Fitting a minibinder to a Campylobacter substrate binding protein

A protein surface that mixes oily side chains with charged ones poses an awkward chemical problem. Covering the oily patches is favorable, but stripping water from the nearby charges is costly unless they find new partners. The target here, a tripartite tricarboxylate transporter substrate binding protein from Campylobacter fetus, presented such a surface to a helical minibinder of 72 residues.

Target sequence: MKKSVKLAFSVAILLSLTNSLQAFEPKKPTCLAPAKPGGGFDLTCKIAANSFAATHLLNKPMIVNFMPGGVGAVAYNHVIGQKPNDGDVIVAFSSGSALNIAQGKFGKYNENAVRWLDGKFKELPTAKEQGYDVVWSTWRGYYMGPKVSDTQYDFWVEKFKKLSQTDEFKKERDLRGLQPFTMVGSEFDHFVKSEVAKFKSMAREAGLVK

Starting binder: SSPAAERLLFRLLARVFRRMAREAEEEFGPRGEFPGLDPRHPAQRRAIREFLDDLEMSPEQKRRLFDYLERQ

Predicted starting complex, target first:
Amino acid sequence: MKKSVKLAFSVAILLSLTNSLQAFEPKKPTCLAPAKPGGGFDLTCKIAANSFAATHLLNKPMIVNFMPGGVGAVAYNHVIGQKPNDGDVIVAFSSGSALNIAQGKFGKYNENAVRWLDGKFKELPTAKEQGYDVVWSTWRGYYMGPKVSDTQYDFWVEKFKKLSQTDEFKKERDLRGLQPFTMVGSEFDHFVKSEVAKFKSMAREAGLVK
Amino acid sequence: SSPAAERLLFRLLARVFRRMAREAEEEFGPRGEFPGLDPRHPAQRRAIREFLDDLEMSPEQKRRLFDYLERQ
């Protein structure tokens, strides 16, 4: 009798954990572009929205919303302050925004204030035109609010991993001049923090910050 | 923005672009023949302008930045 009760309890715990891992699906997947339509942040959101639509990796179409100001600073403060746990929202970000974080232009928040999700690298063909198989690269990516659950965050990490391996994303990548290399989850988190640290060093050397 | 603040921003941006050029040369340049930062080169101007499109800079401020980079 007591052994049967312990076994039933253990099975219920396992079933509960399994159900929790399968539960999340964004109801209104949204990419927030921190600019007016037509710029690089809009393009960053459209890359995700178009690629997810073409692959059917999301159950709902991703919509693109706009929130201009401060090269992403307004959106950053809004997401952290007003929607810190919204698992449906990803936010476009760029190396230029990271440079502004390094200058202290994002108010009281820094690169540790969000969950970094996925990064993409754009190849700029400067060295190739000069006869080298070498180019400058910039990077763009997405983040989520600081209080999104691990289940919600891991859903998006896994979706971006799958997306990066599809022919549909390869077409969007080639159309937009993106490198085949991407970073997801903790790899991108480490990359962003490392980049901001390098930009902080350059800003101090330039006399912009202490 | 004040002229003094703009000068500091231009110093920062120049350091960023020189680092980007150096990293491209070190990673992919076969014998150090990549010329480094050359803001007059059309392809490098496009790369710099694309980076600047993510910043809130006026067309006049962008022109002054290119003049600054060319004098360096």

All structures and effects described here came from a structural model and remain plausible but untested predictions.

At the start, the binder's first helix lay across the target's Leu99, Met202 and Leu208, with the target's Glu195 and Glu205 alongside. Both that helix and the second touched the target's Trp136, and the second ran on toward the target's Arg140.

The first variant, Met20Leu + Phe28Leu, changed first-helix residues that rested on the target's Trp136 and Val134, respectively. With these in place, the target was predicted to be engaged worse than by the starting design. Leu20 still touched Trp136, but Leu28 had no lasting contact. Elsewhere, the binder's Arg19 lost its salt bridge to the target's Glu195, while its Asp54 gained a hydrogen bond to the target's Ser94. Leucine may have been too short at position 28, though neither replacement was tested alone. Both were dropped.

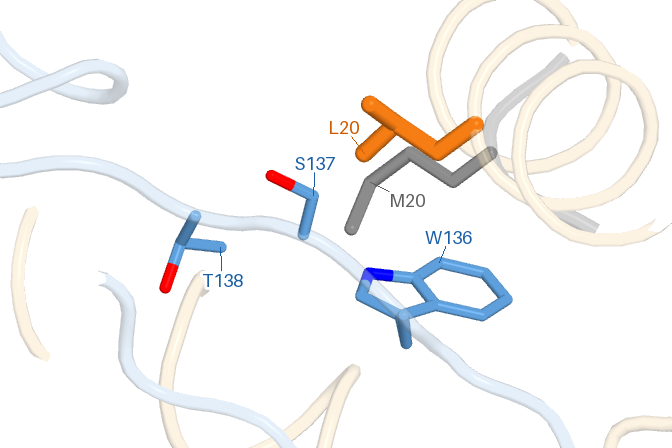
Met20Leu beside the target's Trp136, Ser137 and Thr138, with the old side chain in gray, the new one in orange and target residues in blue. These views use one predicted model apiece and draw its polar contacts as dashes; the text follows the consensus of the predictions, so the two can differ.

Leu9Tyr replaced a first-helix leucine that only grazed the target's Gln103 and Leu208. According to the model, it likely enhanced binding. Tyr9 settled against Gln103, suggesting that the longer aromatic side chain spanned a gap that leucine had left open. This became the best design so far.

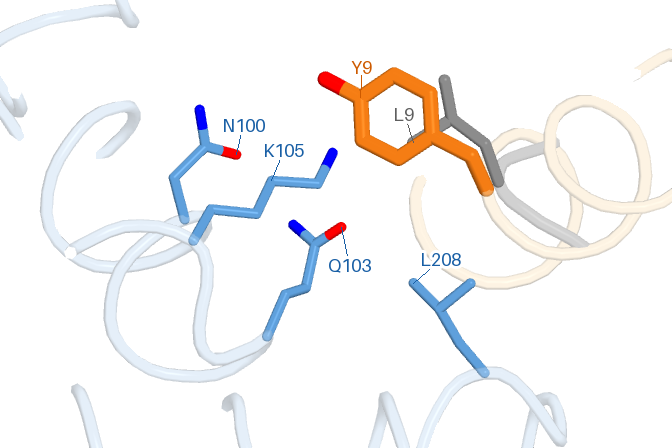
Leu9Tyr with the target's Asn100, Gln103, Lys105 and Leu208.

His41Gln altered a binder loop residue that leaned on the target's Gln130. Edited this way, the binder was expected to bind about as strongly as before. Gln41 made no persistent contact, while the binder's Glu56 picked up one with the target's Gly70. The histidine's contact was perhaps worth little, or its loss was offset. His41 stayed.

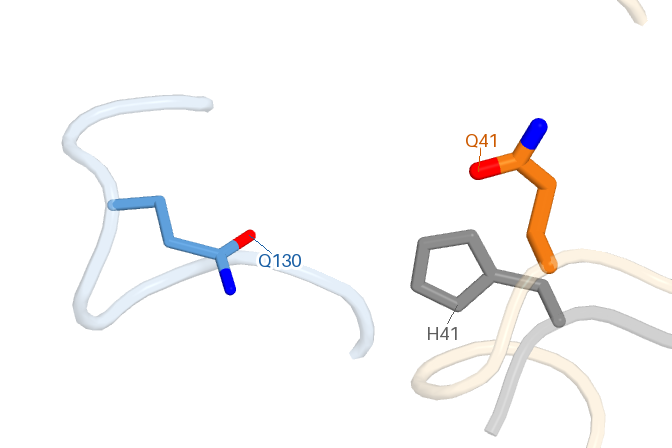
His41Gln near the target's Gln130.

Arg11Phe + Phe34Val + Gln44Val + Glu50Val spanned both helices and the loop between them. The binder's Arg11 had hydrogen bonded to the backbone of the target's Ala206, and Phe34 had covered the target's Tyr132 and Val134. Gln44 had touched the target's Trp136, and Glu50 had paired with the target's Lys122 and touched its Leu124. The predicted verdict was severe impairment. The model could not place this binder reliably, so no new contacts could be read. Losing polar partners and an aromatic ring together may have been too much, and the set was discarded.

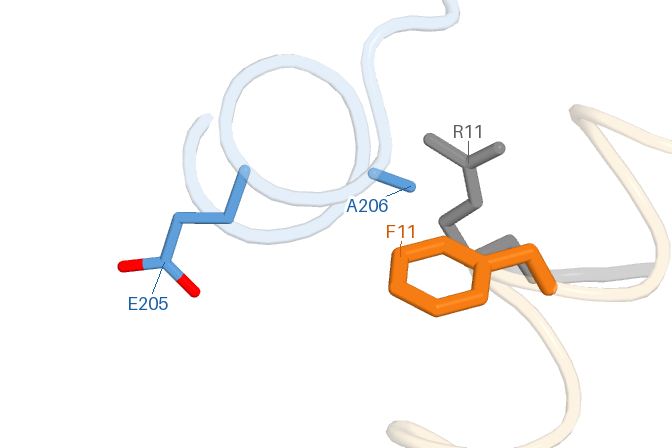
Arg11Phe, overlaid on the earlier design's pose, with the target's Glu205 and Ala206.

Tyr9Phe + Arg11Asn + Leu12Phe + Arg19Lys reworked the first helix. Tyr9 had touched the target's Gln103, Arg11 its Ala206, and Arg19 its Glu195 and Met202, while Leu12 had nestled among the target's Leu99, Gln103, Met202, Ala203 and Leu208. The computed result: a worse binder. Phe12 kept the same neighbors, Phe9 touched Gln103 and Leu208, and Lys19 preserved the salt bridge to Glu195, but Asn11 lacked arginine's backbone hydrogen bond. That loss, or crowding by Phe12, could have been responsible. None was kept.

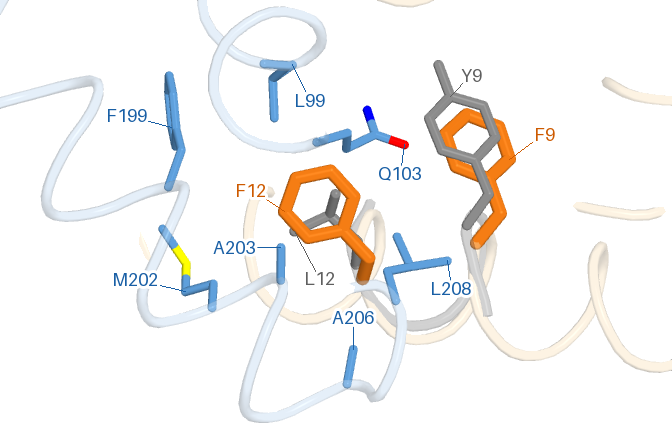
Leu12Phe and Tyr9Phe among target residues including Leu99, Gln103, Met202 and Leu208.

Leu8Lys + Arg15Leu moved a positive charge along the same helix. Leu8 had rested on the target's Leu208, and Arg15 had formed a salt bridge with the target's Glu205. In the model, the pair made the design bind better. Lys8 lay against the target's Gly207 and Leu208, and Leu15 against its Met202 and Glu205. The binder's Glu56 also gained packing and a backbone hydrogen bond at the target's Gly70. Exposed salt bridges often contribute little, so covering methionine may have been a good trade, although the credit could not be divided. Both replacements joined Tyr9 in the best design so far.

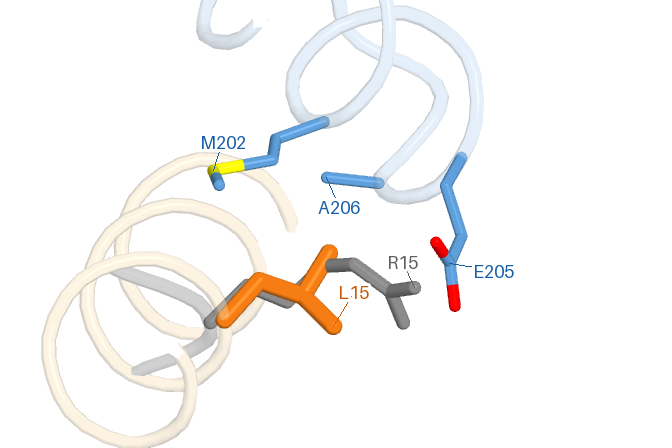
Arg15Leu with the target's Met202, Glu205 and Ala206.

Next came Lys8Val + Phe28Asn + Glu33Ile + Pro42Gln. Lys8 had touched the target's Gly207 and Leu208, and Phe28 its Val134. Glu33, in the loop, had brushed the target's Tyr132, and Pro42, in the second helix, had no regular partner. With these replacements, predicted engagement was far worse than for the best design so far. No dependable arrangement of the complex emerged, and the variant was set aside. Removing the ring at position 28 was again a suspect, but so was losing a proline that may have shaped the start of the helix.

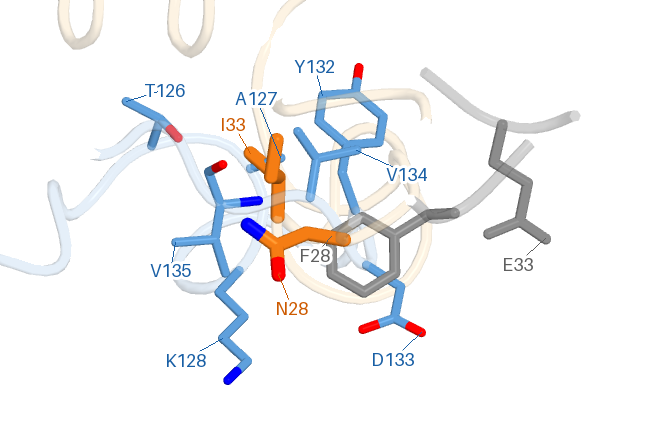
Phe28Asn and Glu33Ile, overlaid on the earlier design's pose, near target residues including Tyr132, Val134 and Val135.

Ala4Glu added a charge early in the first helix, where alanine had made no sustained contact with the target. The model indicated that it likely had no effect on binding. Glu4 found no partner either, presumably remaining in water, and alanine was retained.

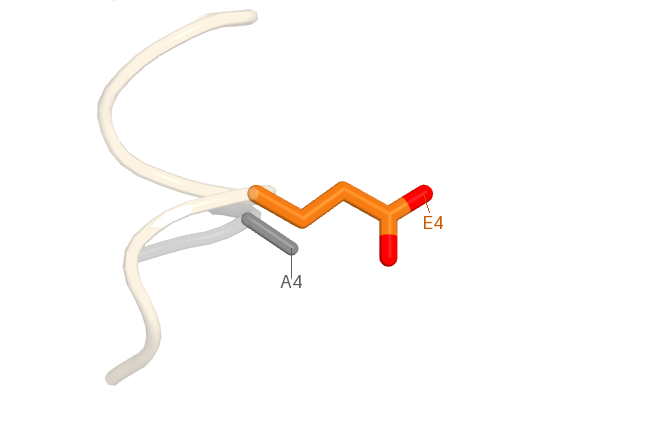
Ala4Glu, with no target residue close enough to be drawn.

Asp54Asn changed the second-helix residue that formed a salt bridge with the target's Arg140. So edited, the binder was expected to bind much less strongly, and its position on the target became uncertain. Asparagine is nearly the same size as aspartate but neutral, which pointed to the negative charge as the important feature. The replacement was rejected.

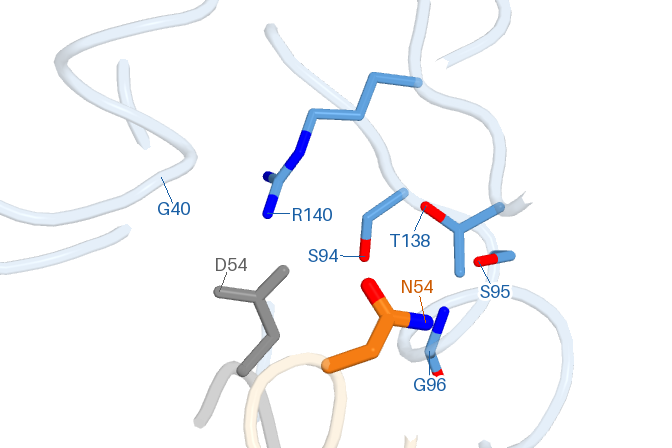
Asp54Asn, overlaid on the earlier design's pose, with target residues including Ser94, Thr138 and Arg140.

Asp54Thr put a branched, hydroxyl-bearing side chain in place of that same partner of the target's Arg140. The computed verdict was a large impairment, again without a trustworthy placement. Threonine can form hydrogen bonds, but apparently these were no substitute for a carboxylate facing arginine. Asp54 stayed.

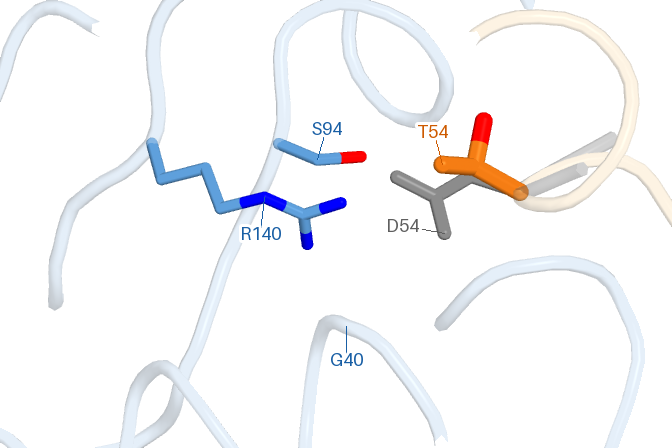
Asp54Thr, overlaid on the earlier design's pose, with the target's Gly40, Ser94 and Arg140.

Gln44Phe + Glu50Ala made the second helix more hydrophobic. Gln44 had lain against the target's Trp136, while Glu50 by now only skimmed the target's Lys122 and Leu124. The prediction: a far worse binder. Phe44 still met Trp136, and Ala50 grazed the target's Glu123. However, the binder's Leu37 came off Trp136, and its Glu56 lost both packing on the target's Gly70 and a hydrogen bond to the backbone of the target's Val71. The bulky ring may have shifted the binder's seating, though losing Glu50 could also have mattered. Neither was adopted.

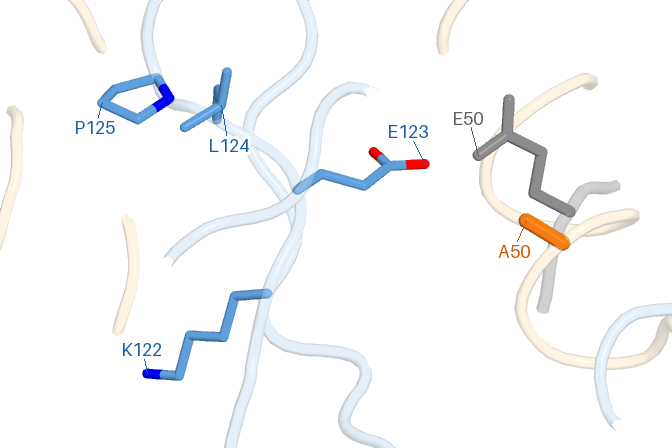
Glu50Ala beside the target's Lys122, Glu123, Leu124 and Pro125.

Phe17Met + Asp54Asn replaced a first-helix ring that touched the target's Trp136, together with the aspartate paired with its Arg140. These made the modelled design bind far worse. The binder sat differently, with Met17 lacking a stable contact and Asn54 making a backbone hydrogen bond with the target's Lys105. Because Asp54Asn alone had been so damaging, the lost charge was probably explanation enough, and the effect of Phe17Met remained unknown. The pair was dropped.

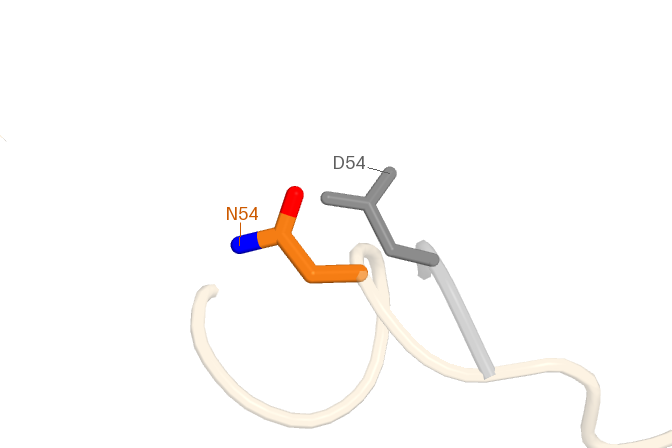
Asp54Asn, with the old binder overlaid on the variant's pose and no target residue close enough to be drawn.

Arg19Val + Leu55Gly shortened two side chains. Arg19 had paired with the target's Glu195 and touched its Met202, close to the like charge of its Lys198. Leu55, just beyond the second helix, had covered the target's Gly96. With both replaced, the target was predicted to be engaged far more poorly, and the model found no convincing fit. The missing salt bridge, lost packing or a floppier backbone next to the binder's Asp54 could each have contributed. The best design so far stood.

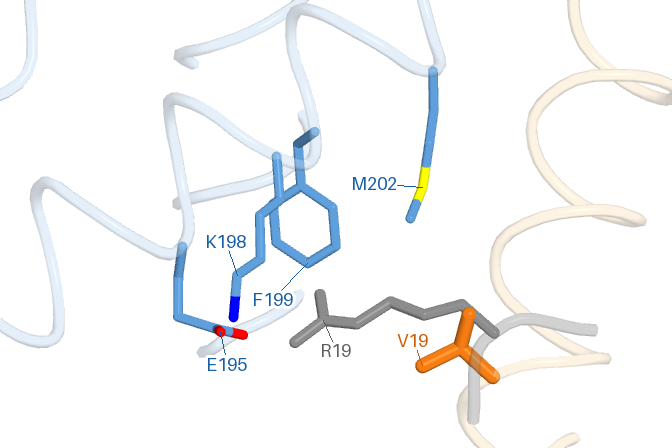
Arg19Val, overlaid on the earlier design's pose, with the target's Glu195, Lys198, Phe199 and Met202.

Glu27Arg + Phe28Tyr + Glu33Arg + Ala43Gly ran from the end of the first helix into the second. Glu27 had lacked a steady partner, Phe28 had touched the target's Val134, Glu33 had brushed its Tyr132, and Ala43 had rested on its Thr126. By the model's account, the combination likely enhanced binding. Arg27 hydrogen bonded to the target's Ser137, and Tyr28 covered the target's Val135 as well as Val134. Arg33 held no contact, Gly43 only skimmed the target's Pro125 and Thr126, and the binder's Phe51 left the target's Thr138. A fuller grip on the strand around the target's Trp136 plausibly outweighed those losses, though no replacement was isolated. All four were carried forward.

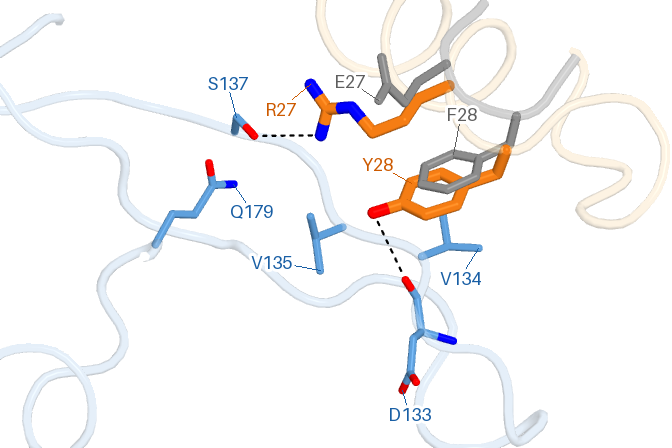
Phe28Tyr and Glu27Arg with target residues including Val134, Val135 and Ser137.

In Tyr9Leu + Leu13Ser + Leu15Phe + Gln44Ser, three replacements fell in the first helix and one in the second. Tyr9 had touched the target's Gln103 and Leu208, Leu13 had grazed its Leu99, Leu15 had met its Met202 and Glu205, and Gln44 its Thr126 and Trp136. The edited binder was expected to bind far less strongly and could not be positioned with confidence. Undoing the earlier gain at position 9 probably contributed, but the other effects could not be separated. The set was not kept.

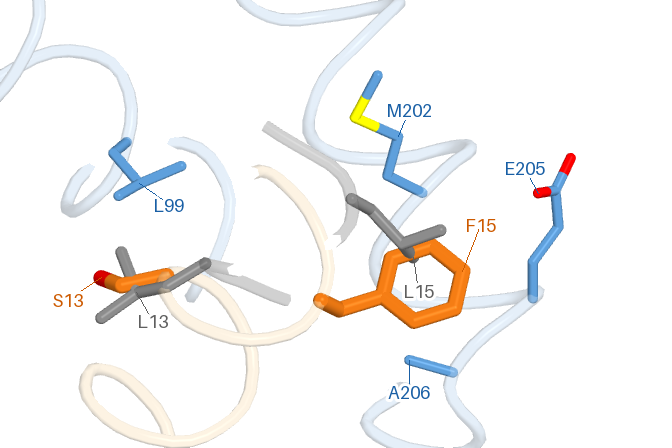
Leu15Phe and Leu13Ser, overlaid on the earlier design's pose, with the target's Leu99, Met202, Glu205 and Ala206.

The best design overall carried Leu8Lys + Leu9Tyr + Arg15Leu + Glu27Arg + Phe28Tyr + Glu33Arg + Ala43Gly. It was predicted to bind far better than the starting design, with a confidently modelled interface.

Final binder: SSPAAERKYFRLLALVFRRMAREAEERYGPRGRFPGLDPRHPGQRRAIREFLDDLEMSPEQKRRLFDYLERQ

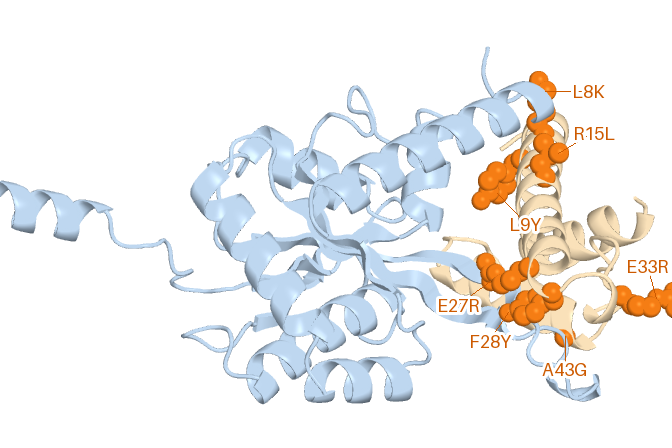
The whole final complex, with the target in pale blue, the binder in pale orange and side chains that differ from the start as orange spheres.

For this target, the predictions most clearly favored a negative charge at binder position 54, facing the target's Arg140, and tyrosine over leucine at position 9, against its Gln103. The preferred design also laid the aliphatic Leu12, Leu15 and Val16 over the patch around the target's Leu99 and Met202, and surrounded the target's Trp136 with residues including Phe17, Met20, Leu37, Gln44 and Ile48.

More tentatively, since the evidence came from combined replacements, the predictions favored an aromatic ring at binder position 28, arginine at 27 reaching the target's Ser137, and a positive charge at 19 for its Glu195. They also favored keeping the binder's Leu55 and Glu56 seated on the target's Gly96 and its Gly70 and Val71 loop, respectively. They argued against neutralizing Asp54 above all, and suggested caution about shrinking position 28, enlarging Leu12, or replacing Arg11, Gln44 or Glu50 in the binder.